# Side-chain swaps in a minibinder against a DUF2653 family protein

The binder covered a patch of the target, a DUF2653 family protein, where a helix lay beside a loop leading into a strand. This surface mixed aromatic and aliphatic side chains with charged groups and exposed backbone.

Target sequence: MEKLIIPEQDIINALCVLVSRKERVEPEDVEVELLYDDVNGYHAEAFTNGSKQNLQTYHLIEALRSWLKDYLNIDPFAAGIQLQIDDEQGMVAVIH

Starting minibinder, 82 residues: DNKNSVVIKDVEAYKGGELVYVTLEYDLENEILKIYIGDKVYKAADEEDFIAFVYEIFDDEDSIRKLLKAYANLMRIVKEVQ

A model of the two together, with the target as the first chain:
């Protein structure tokens, strides 16, 4: 089966949308930084209204599922979501 | 003893107050978890994906713990046969 790869900017956009819904702001009011390290794995920081929140891996996957459903019209649970670090593209999500 | 998969059947969980039965099947050939709830089949690529799936689908804390424990047991068995 061929893979769908979600590029880094779309992961960021997905998180902006997720956070904006929870904070009741517009997605463009959310700034996201994607992070990876051996201790925390895949995570992110989101900045809204002068405050910061930390997003764990499961928040990233939740955001991606919402993105698949809402913006790509793909059944978000019919395929698995695998986060990866790509040397050239940064953080990407492979849809299996 | 299915050489292509390892299965834990009929884990009881509550979804929105309704009892459902969740079957976890790890496909050894494709290295993907299949999750059966009623007529629907879901996929999880790895542990992090499964954890996210459980928290997104279920809101009952005991059901979540039970599913995560079942997954841990399933993957322990998967490691033993690989």
């Amino acid at each position: 089966m061929e893979k769908l790869i979600i590029p880094e900017q779309d992961i960021i956009n997905a998180l902006c949308v997720l956070v904006s819904r929870k904070e009741r702001v517009e997605p463009e009011d959310v700034e996201v930084e994607l992070l990876y390290d051996d201790v925390n794995g895949y995570h992110a920081e989101a900045f809204t209204n002068g405050s910061k929140q930390n997003l764990q891996t499961y928040h990233l996957i939740e955001a991606l599922r919402s993105w698949l459903k809402d913006y790509l019209n793909i059944d978000p649970f019919a395929a698995g979501i695998q986060l990866q670090i790509d040397d050239e593209q940064g953080m990407v999500a492979v849809i299996h | 003893d299915n050489k292509n998969s390892v299965v834990i059947k009929d884990v009881e969980a509550y979804k929105g107050g309704e009892l459902v039965y969740v079957t976890l099947e790890y496909d050894l050939e494709n290295e993907i978890l299949k999750i059966y709830i009623g007529d629907k089949v879901y996929k999880a690529a790895d542990e992090e994906d499964f954890i996210a799936f459980v928290y997104e689908i279920f809101d009952d804390e005991d059901s979540i713990r039970k599913l995560l424990k079942a997954y841990a047991n399933l993957m322990r068995i998967v490691k033993e046969v690989q």

On the target, the helix presented Thr57, Tyr58, Ile61, Glu62 and Arg65, while the loop and strand contributed Phe77 through Gln82. The starting binder met them with its fifth strand, the following loop and its first helix. All structures and binding outcomes described here came from computation, not experiment. Each variant was compared with its parent, the best design up to that point.

## 1. K43M

K43M reduced predicted binding, and the starting design remained the parent. Binder Lys43, in the fifth strand, had formed a main-chain hydrogen bond with target Phe77 and lain against Ala78 and Ala79. Methionine has the same backbone, yet the variant could not be placed reliably, suggesting that the lysine side chain also mattered.

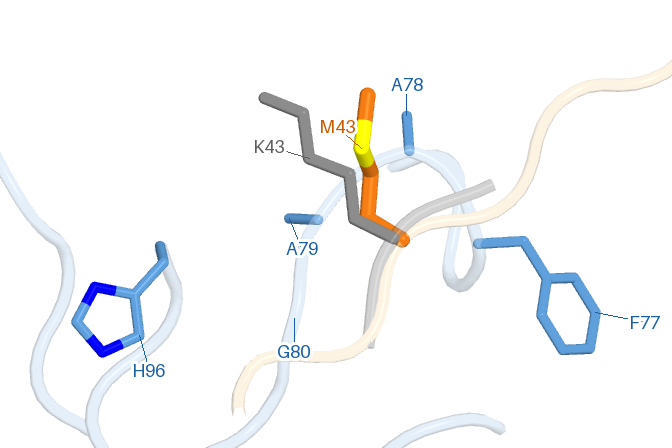
K43M is shown near target Phe77, Ala78 and Ala79, with the old side chain gray, the new one orange and target residues blue. Here and below, any dashes link polar atoms that lie close in one sampled model; the description keeps to bonds found in a majority of the models.

## 2. N2D/G16Q/E56M

Predicted binding was essentially unchanged by N2D/G16Q/E56M, which was not carried forward. Binder loop positions 2 and 16 had no persistent contact with the target before or after. In the binder helix, Met56 gave up the glutamate's salt bridge to target Arg65, stayed against Glu62 and reached Phe77. Elsewhere, binder Lys43 gained a backbone hydrogen bond to target Arg65, and binder Asp49 lost contact with target Gly80. These changes may have offset one another.

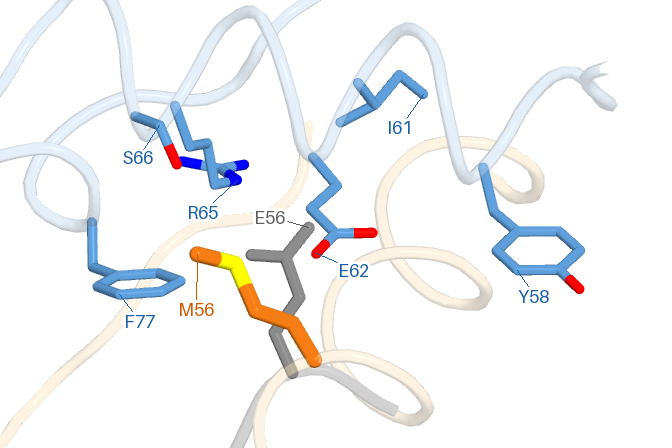
E56M is shown with target Glu62, Arg65 and Phe77.

## 3. E48D

E48D scored above the parent and replaced it. The swap shortened an acidic side chain in the binder helix by one methylene group. Both residues rested against target Thr57, so the contacts did not explain the gain.

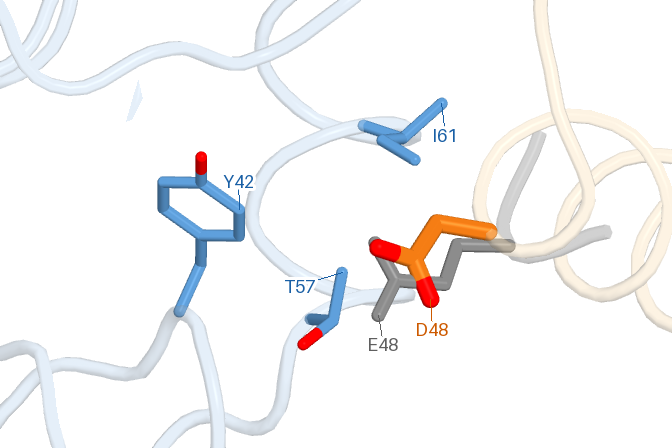
E48D appears beside target Tyr42, Thr57 and Ile61.

## 4. L33A/K40R/Y55L

L33A/K40R/Y55L gave a predicted gain, and all three swaps were kept. Binder position 33, in the fourth strand, stayed out of the interface, while Arg40 in the fifth strand grazed target Asp75. In the binder helix, Leu55 met target Tyr58, where the original tyrosine had made no lasting contact, and binder Glu56 now reached target Phe77. Leucine against an aromatic ring was a plausible source of hydrophobic packing, but no variant isolated its effect.

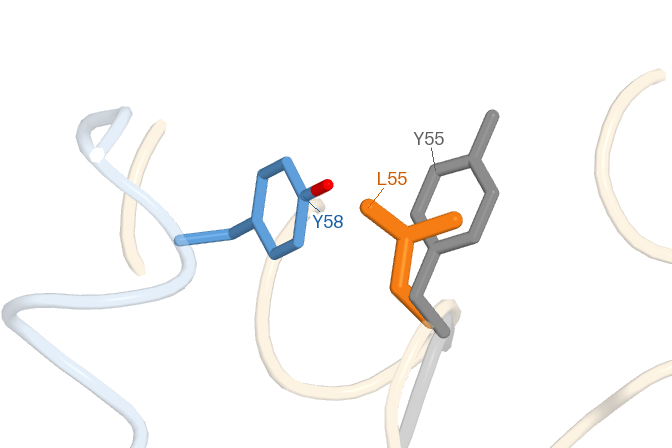
Y55L is shown with target Tyr58.

## 5. A45I

A45I caused a large predicted loss and was discarded. Binder Ala45, in the loop before the helix, had sat against target Gly80, Ile81 and Gln82. Isoleucine kept these neighbours and extended to target His96. Despite the added contact, its branched bulk may have prevented a close fit against the target strand.

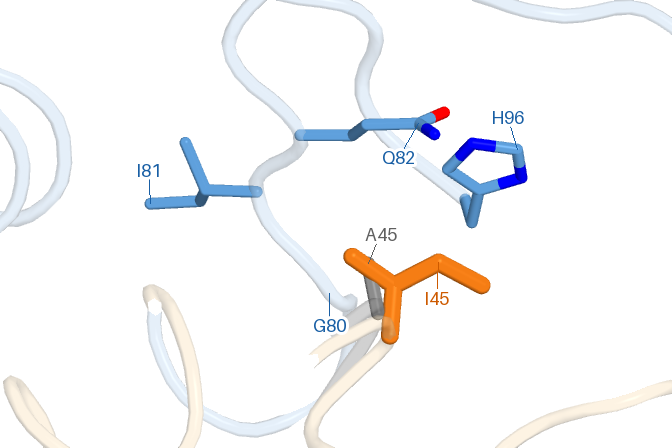
A45I is drawn with target Gly80, Ile81, Gln82 and His96.

## 6. A52E/L55K/E56D

The A52E/L55K/E56D variant scored far below the parent, which was retained. No dependable complex emerged. In the parent, binder Ala52 lay against target Tyr58 and Ile61, and binder Leu55 against Tyr58, while binder Glu56 paired with target Arg65 and touched Phe77. Placing charges on a hydrophobic patch could have been costly, as could shortening the acid, but the effects were not separable.

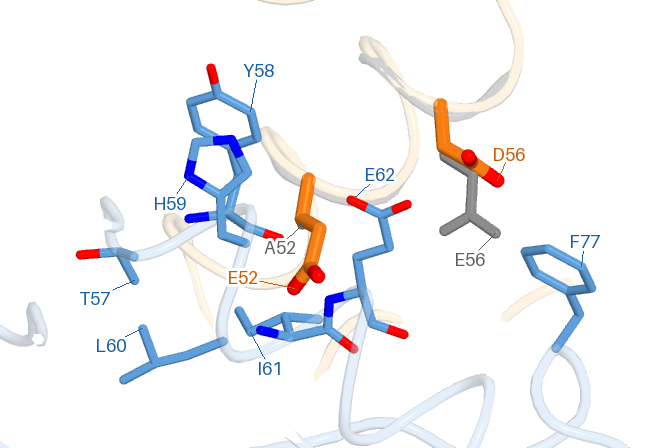
A52E and E56D are overlaid on the parent's pose near target Tyr58, Ile61, Glu62 and Phe77.

## 7. D48A

Predicted binding was reduced by D48A, so the aspartate stayed. Binder Asp48 had packed against target Thr57, whereas alanine only brushed Thr57 and Ile61. A methyl group was probably too short to maintain that packing, and the loss of charge may also have contributed.

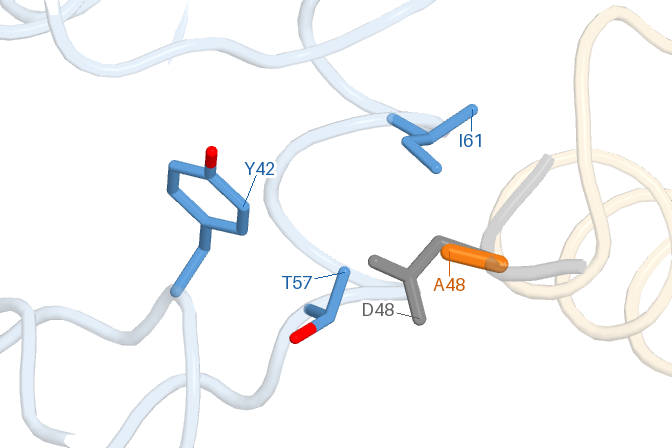
D48A is shown alongside target Tyr42, Thr57 and Ile61.

## 8. F53V

F53V improved predicted binding, and the variant became the parent. Valine in the binder helix preserved the phenylalanine's contact with target Phe77. Around it, binder Ile32 reached target His96, the backbone of binder Lys43 hydrogen-bonded to target Arg65, and binder Asp49 met target Ile61, although binder Ile57 lost contact with Phe77. The smaller side chain may have let the two surfaces settle into a better overall fit.

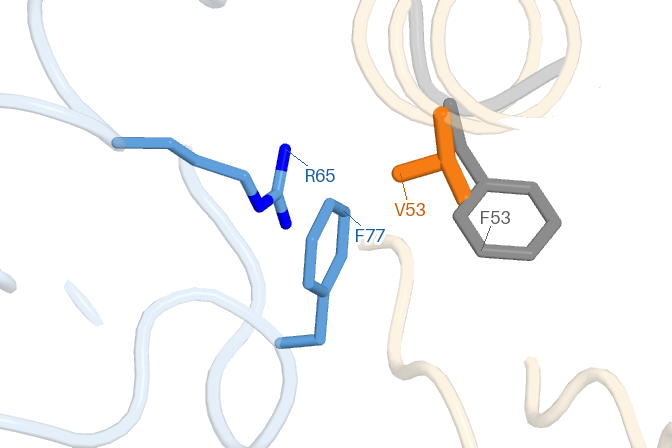
F53V appears with target Arg65 and Phe77.

## 9. V41A/K43L/D48L

A large predicted loss followed V41A/K43L/D48L, and the parent stood. Binder Val41 had only skimmed target Phe77, but binder Lys43 had engaged target Arg65 and Phe77 through Ala79, and binder Asp48 had met target Thr57. The variant's position on the target was uncertain. The result was consistent with K43M and D48A, without showing which swap cost most.

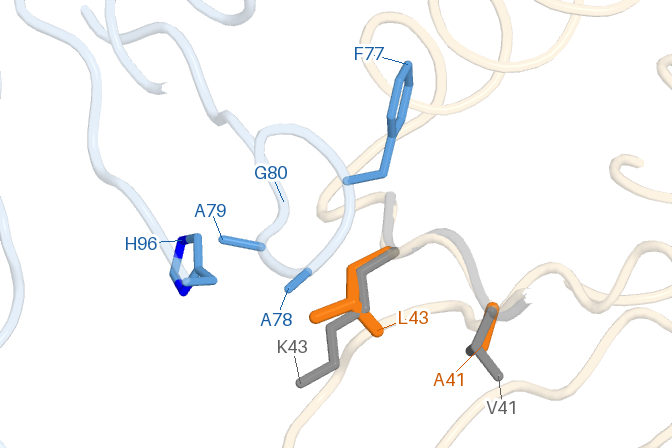
K43L and V41A are superimposed on the parent's pose beside target Phe77, Ala78 and Ala79.

## 10. D49N

D49N sharply reduced predicted binding and was not kept. Asp49, in the binder helix, had formed a salt bridge with target Arg65 and a hydrogen bond to the backbone of Ile81, while nestling against Ile61, Gly80 and Ile81. With asparagine, no convincing binding mode was found. Because the amide is similar in size but neutral, the negative charge was the likely requirement.

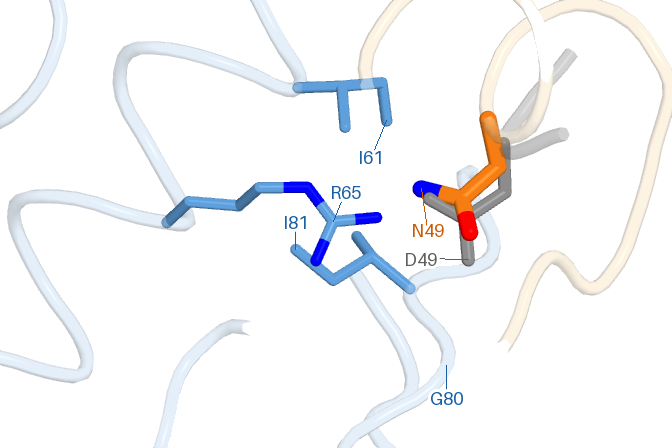
D49N is shown with target Ile61, Arg65, Gly80 and Ile81.

## 11. D48M/A52N/L55M

D48M/A52N/L55M scored far below the parent and was set aside. The original residues lined the binder helix opposite target Thr57, Tyr58 and Ile61, and their replacements yielded no trustworthy arrangement of the chains. As in variant 6, a larger polar residue at binder position 52 may have fitted poorly, though either accompanying swap could have contributed.

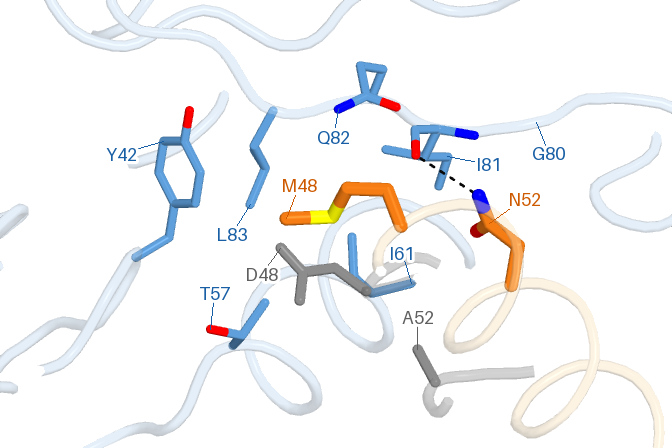
D48M and A52N are drawn near target Thr57, Ile61 and Ile81.

## 12. K3D/V53T/E56M

K3D/V53T/E56M produced a predicted loss, leaving the parent in place. Binder loop position 3 remained outside the interface. Binder Thr53 kept the contact with target Phe77 and added a hydrogen bond to Arg65. Binder Met56 touched target Glu62 and Arg65 as well as Phe77, while binder Ile32 lost target His96. The new contacts may not have repaid that loss or the cost of burying a hydroxyl group, but the cause was unresolved.

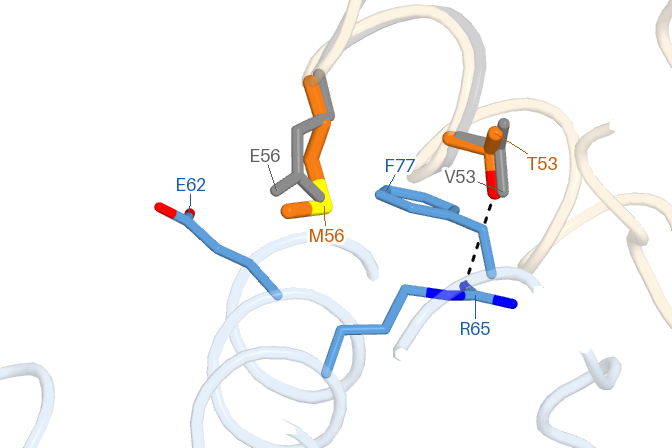
E56M and V53T appear with target Glu62, Arg65 and Phe77.

## 13. A44K/D48E/V53F

With A44K/D48E/V53F, predicted binding was greatly reduced, and none of the swaps was adopted. Binder Ala44, in the fifth strand, had lightly touched target Gly80, while the other swaps restored the starting residues opposite target Thr57 and Phe77. The complex could not be modelled with confidence. Reversing F53V probably contributed, and a long lysine beside the target backbone may have added crowding.

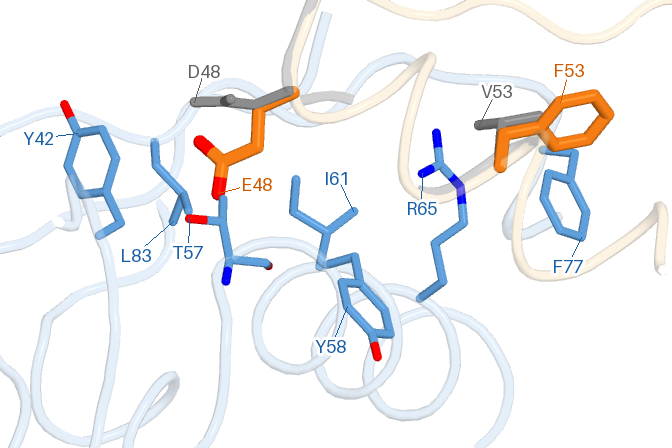
D48E and V53F are overlaid on the parent's pose near target Thr57, Ile61, Arg65 and Phe77.

## 14. K43Y

K43Y brought a large predicted loss and was dropped. Binder Lys43 had made backbone hydrogen bonds to target Arg65 and Phe77 and lain along Ala78 and Ala79, whereas the tyrosine variant had no well-defined placement. Together with K43M, this suggested that lysine's positive charge, perhaps aided by its slender shape, suited the site.

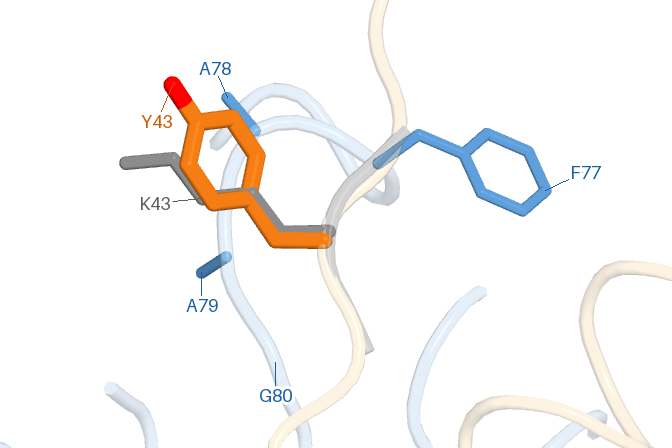
K43Y is superimposed on the parent's pose beside target Phe77, Ala78, Ala79 and Gly80.

## 15. E56K

The E56K variant scored far below the parent and was rejected. In this parent, binder Glu56 packed against target Phe77 without its earlier salt bridge to Arg65. Lysine left the binding geometry unresolved. Since neutral methionine had been tolerated in variant 2, repulsion from nearby target Arg65 was a likelier explanation than loss of the acid alone.

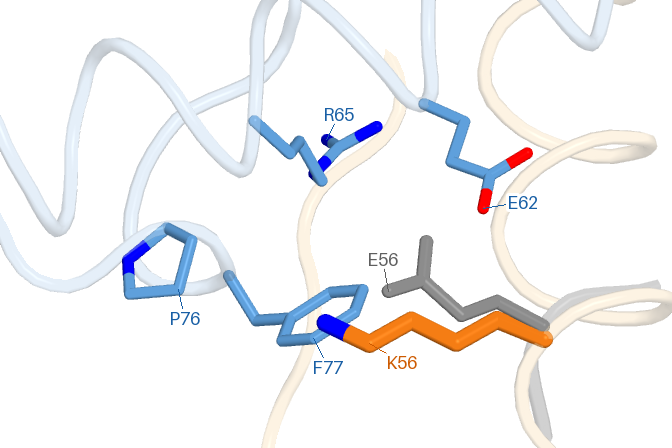
E56K is laid onto the parent's pose with target Glu62, Arg65 and Phe77.

## 16. D48E

D48E left predicted binding about unchanged, and the parent kept Asp48. Either acid rested on target Thr57. The advantage of aspartate in variant 3 may therefore have depended on the surrounding sequence, and this reversal alone was unlikely to explain variant 13.

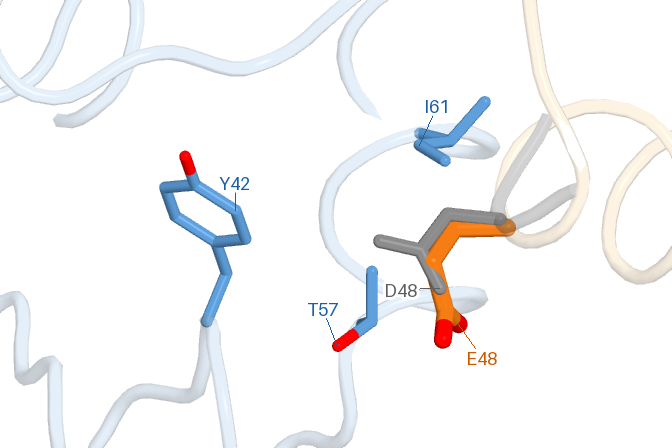
D48E is shown beside target Tyr42, Thr57 and Ile61.

## The resulting design and the target's preferences

The best design was variant 8, which carried L33A/K40R/E48D/F53V/Y55L. It scored far above the start in predicted binding, and its interface was modelled with confidence.

Final sequence: DNKNSVVIKDVEAYKGGELVYVTLEYDLENEIAKIYIGDRVYKAADEDDFIAVVLEIFDDEDSIRKLLKAYANLMRIVKEVQ

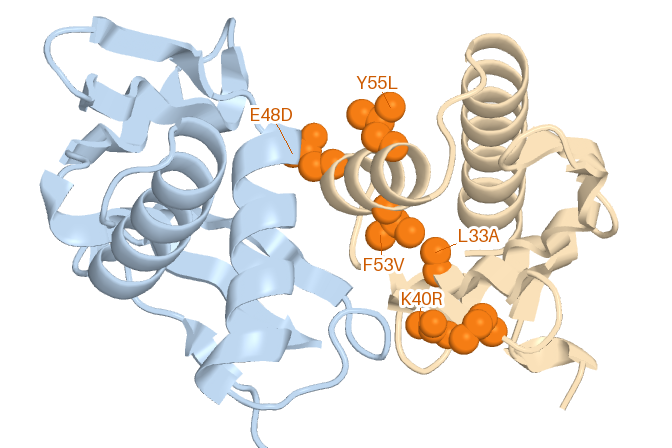
The whole final complex is shown with the target pale blue, the binder pale orange and side chains that differ from the start as orange spheres.

The predictions favored a binder anchored by Asp49, whose carboxylate paired with target Arg65, and Lys43, whose backbone bonded to the target loop at Phe77. A neutral amide at binder position 49 and uncharged residues at position 43 were disfavored. Binder position 48 was best served by an acid beside target Thr57, with aspartate matching or exceeding glutamate.

Around these anchors, the predictions favored modest nonpolar side chains on the binder: alanine at 45 against the target strand, and valine rather than phenylalanine at 53 against target Phe77. Binder Ala52 and Leu55 covered the patch around target Tyr58, although the evidence for both came only from combined swaps. The changes to avoid were branched bulk at binder position 45, positive charge at 56 and, less certainly, larger polar residues at 52. Added contacts did not by themselves improve predicted binding when size or polarity appeared unsuited to the site.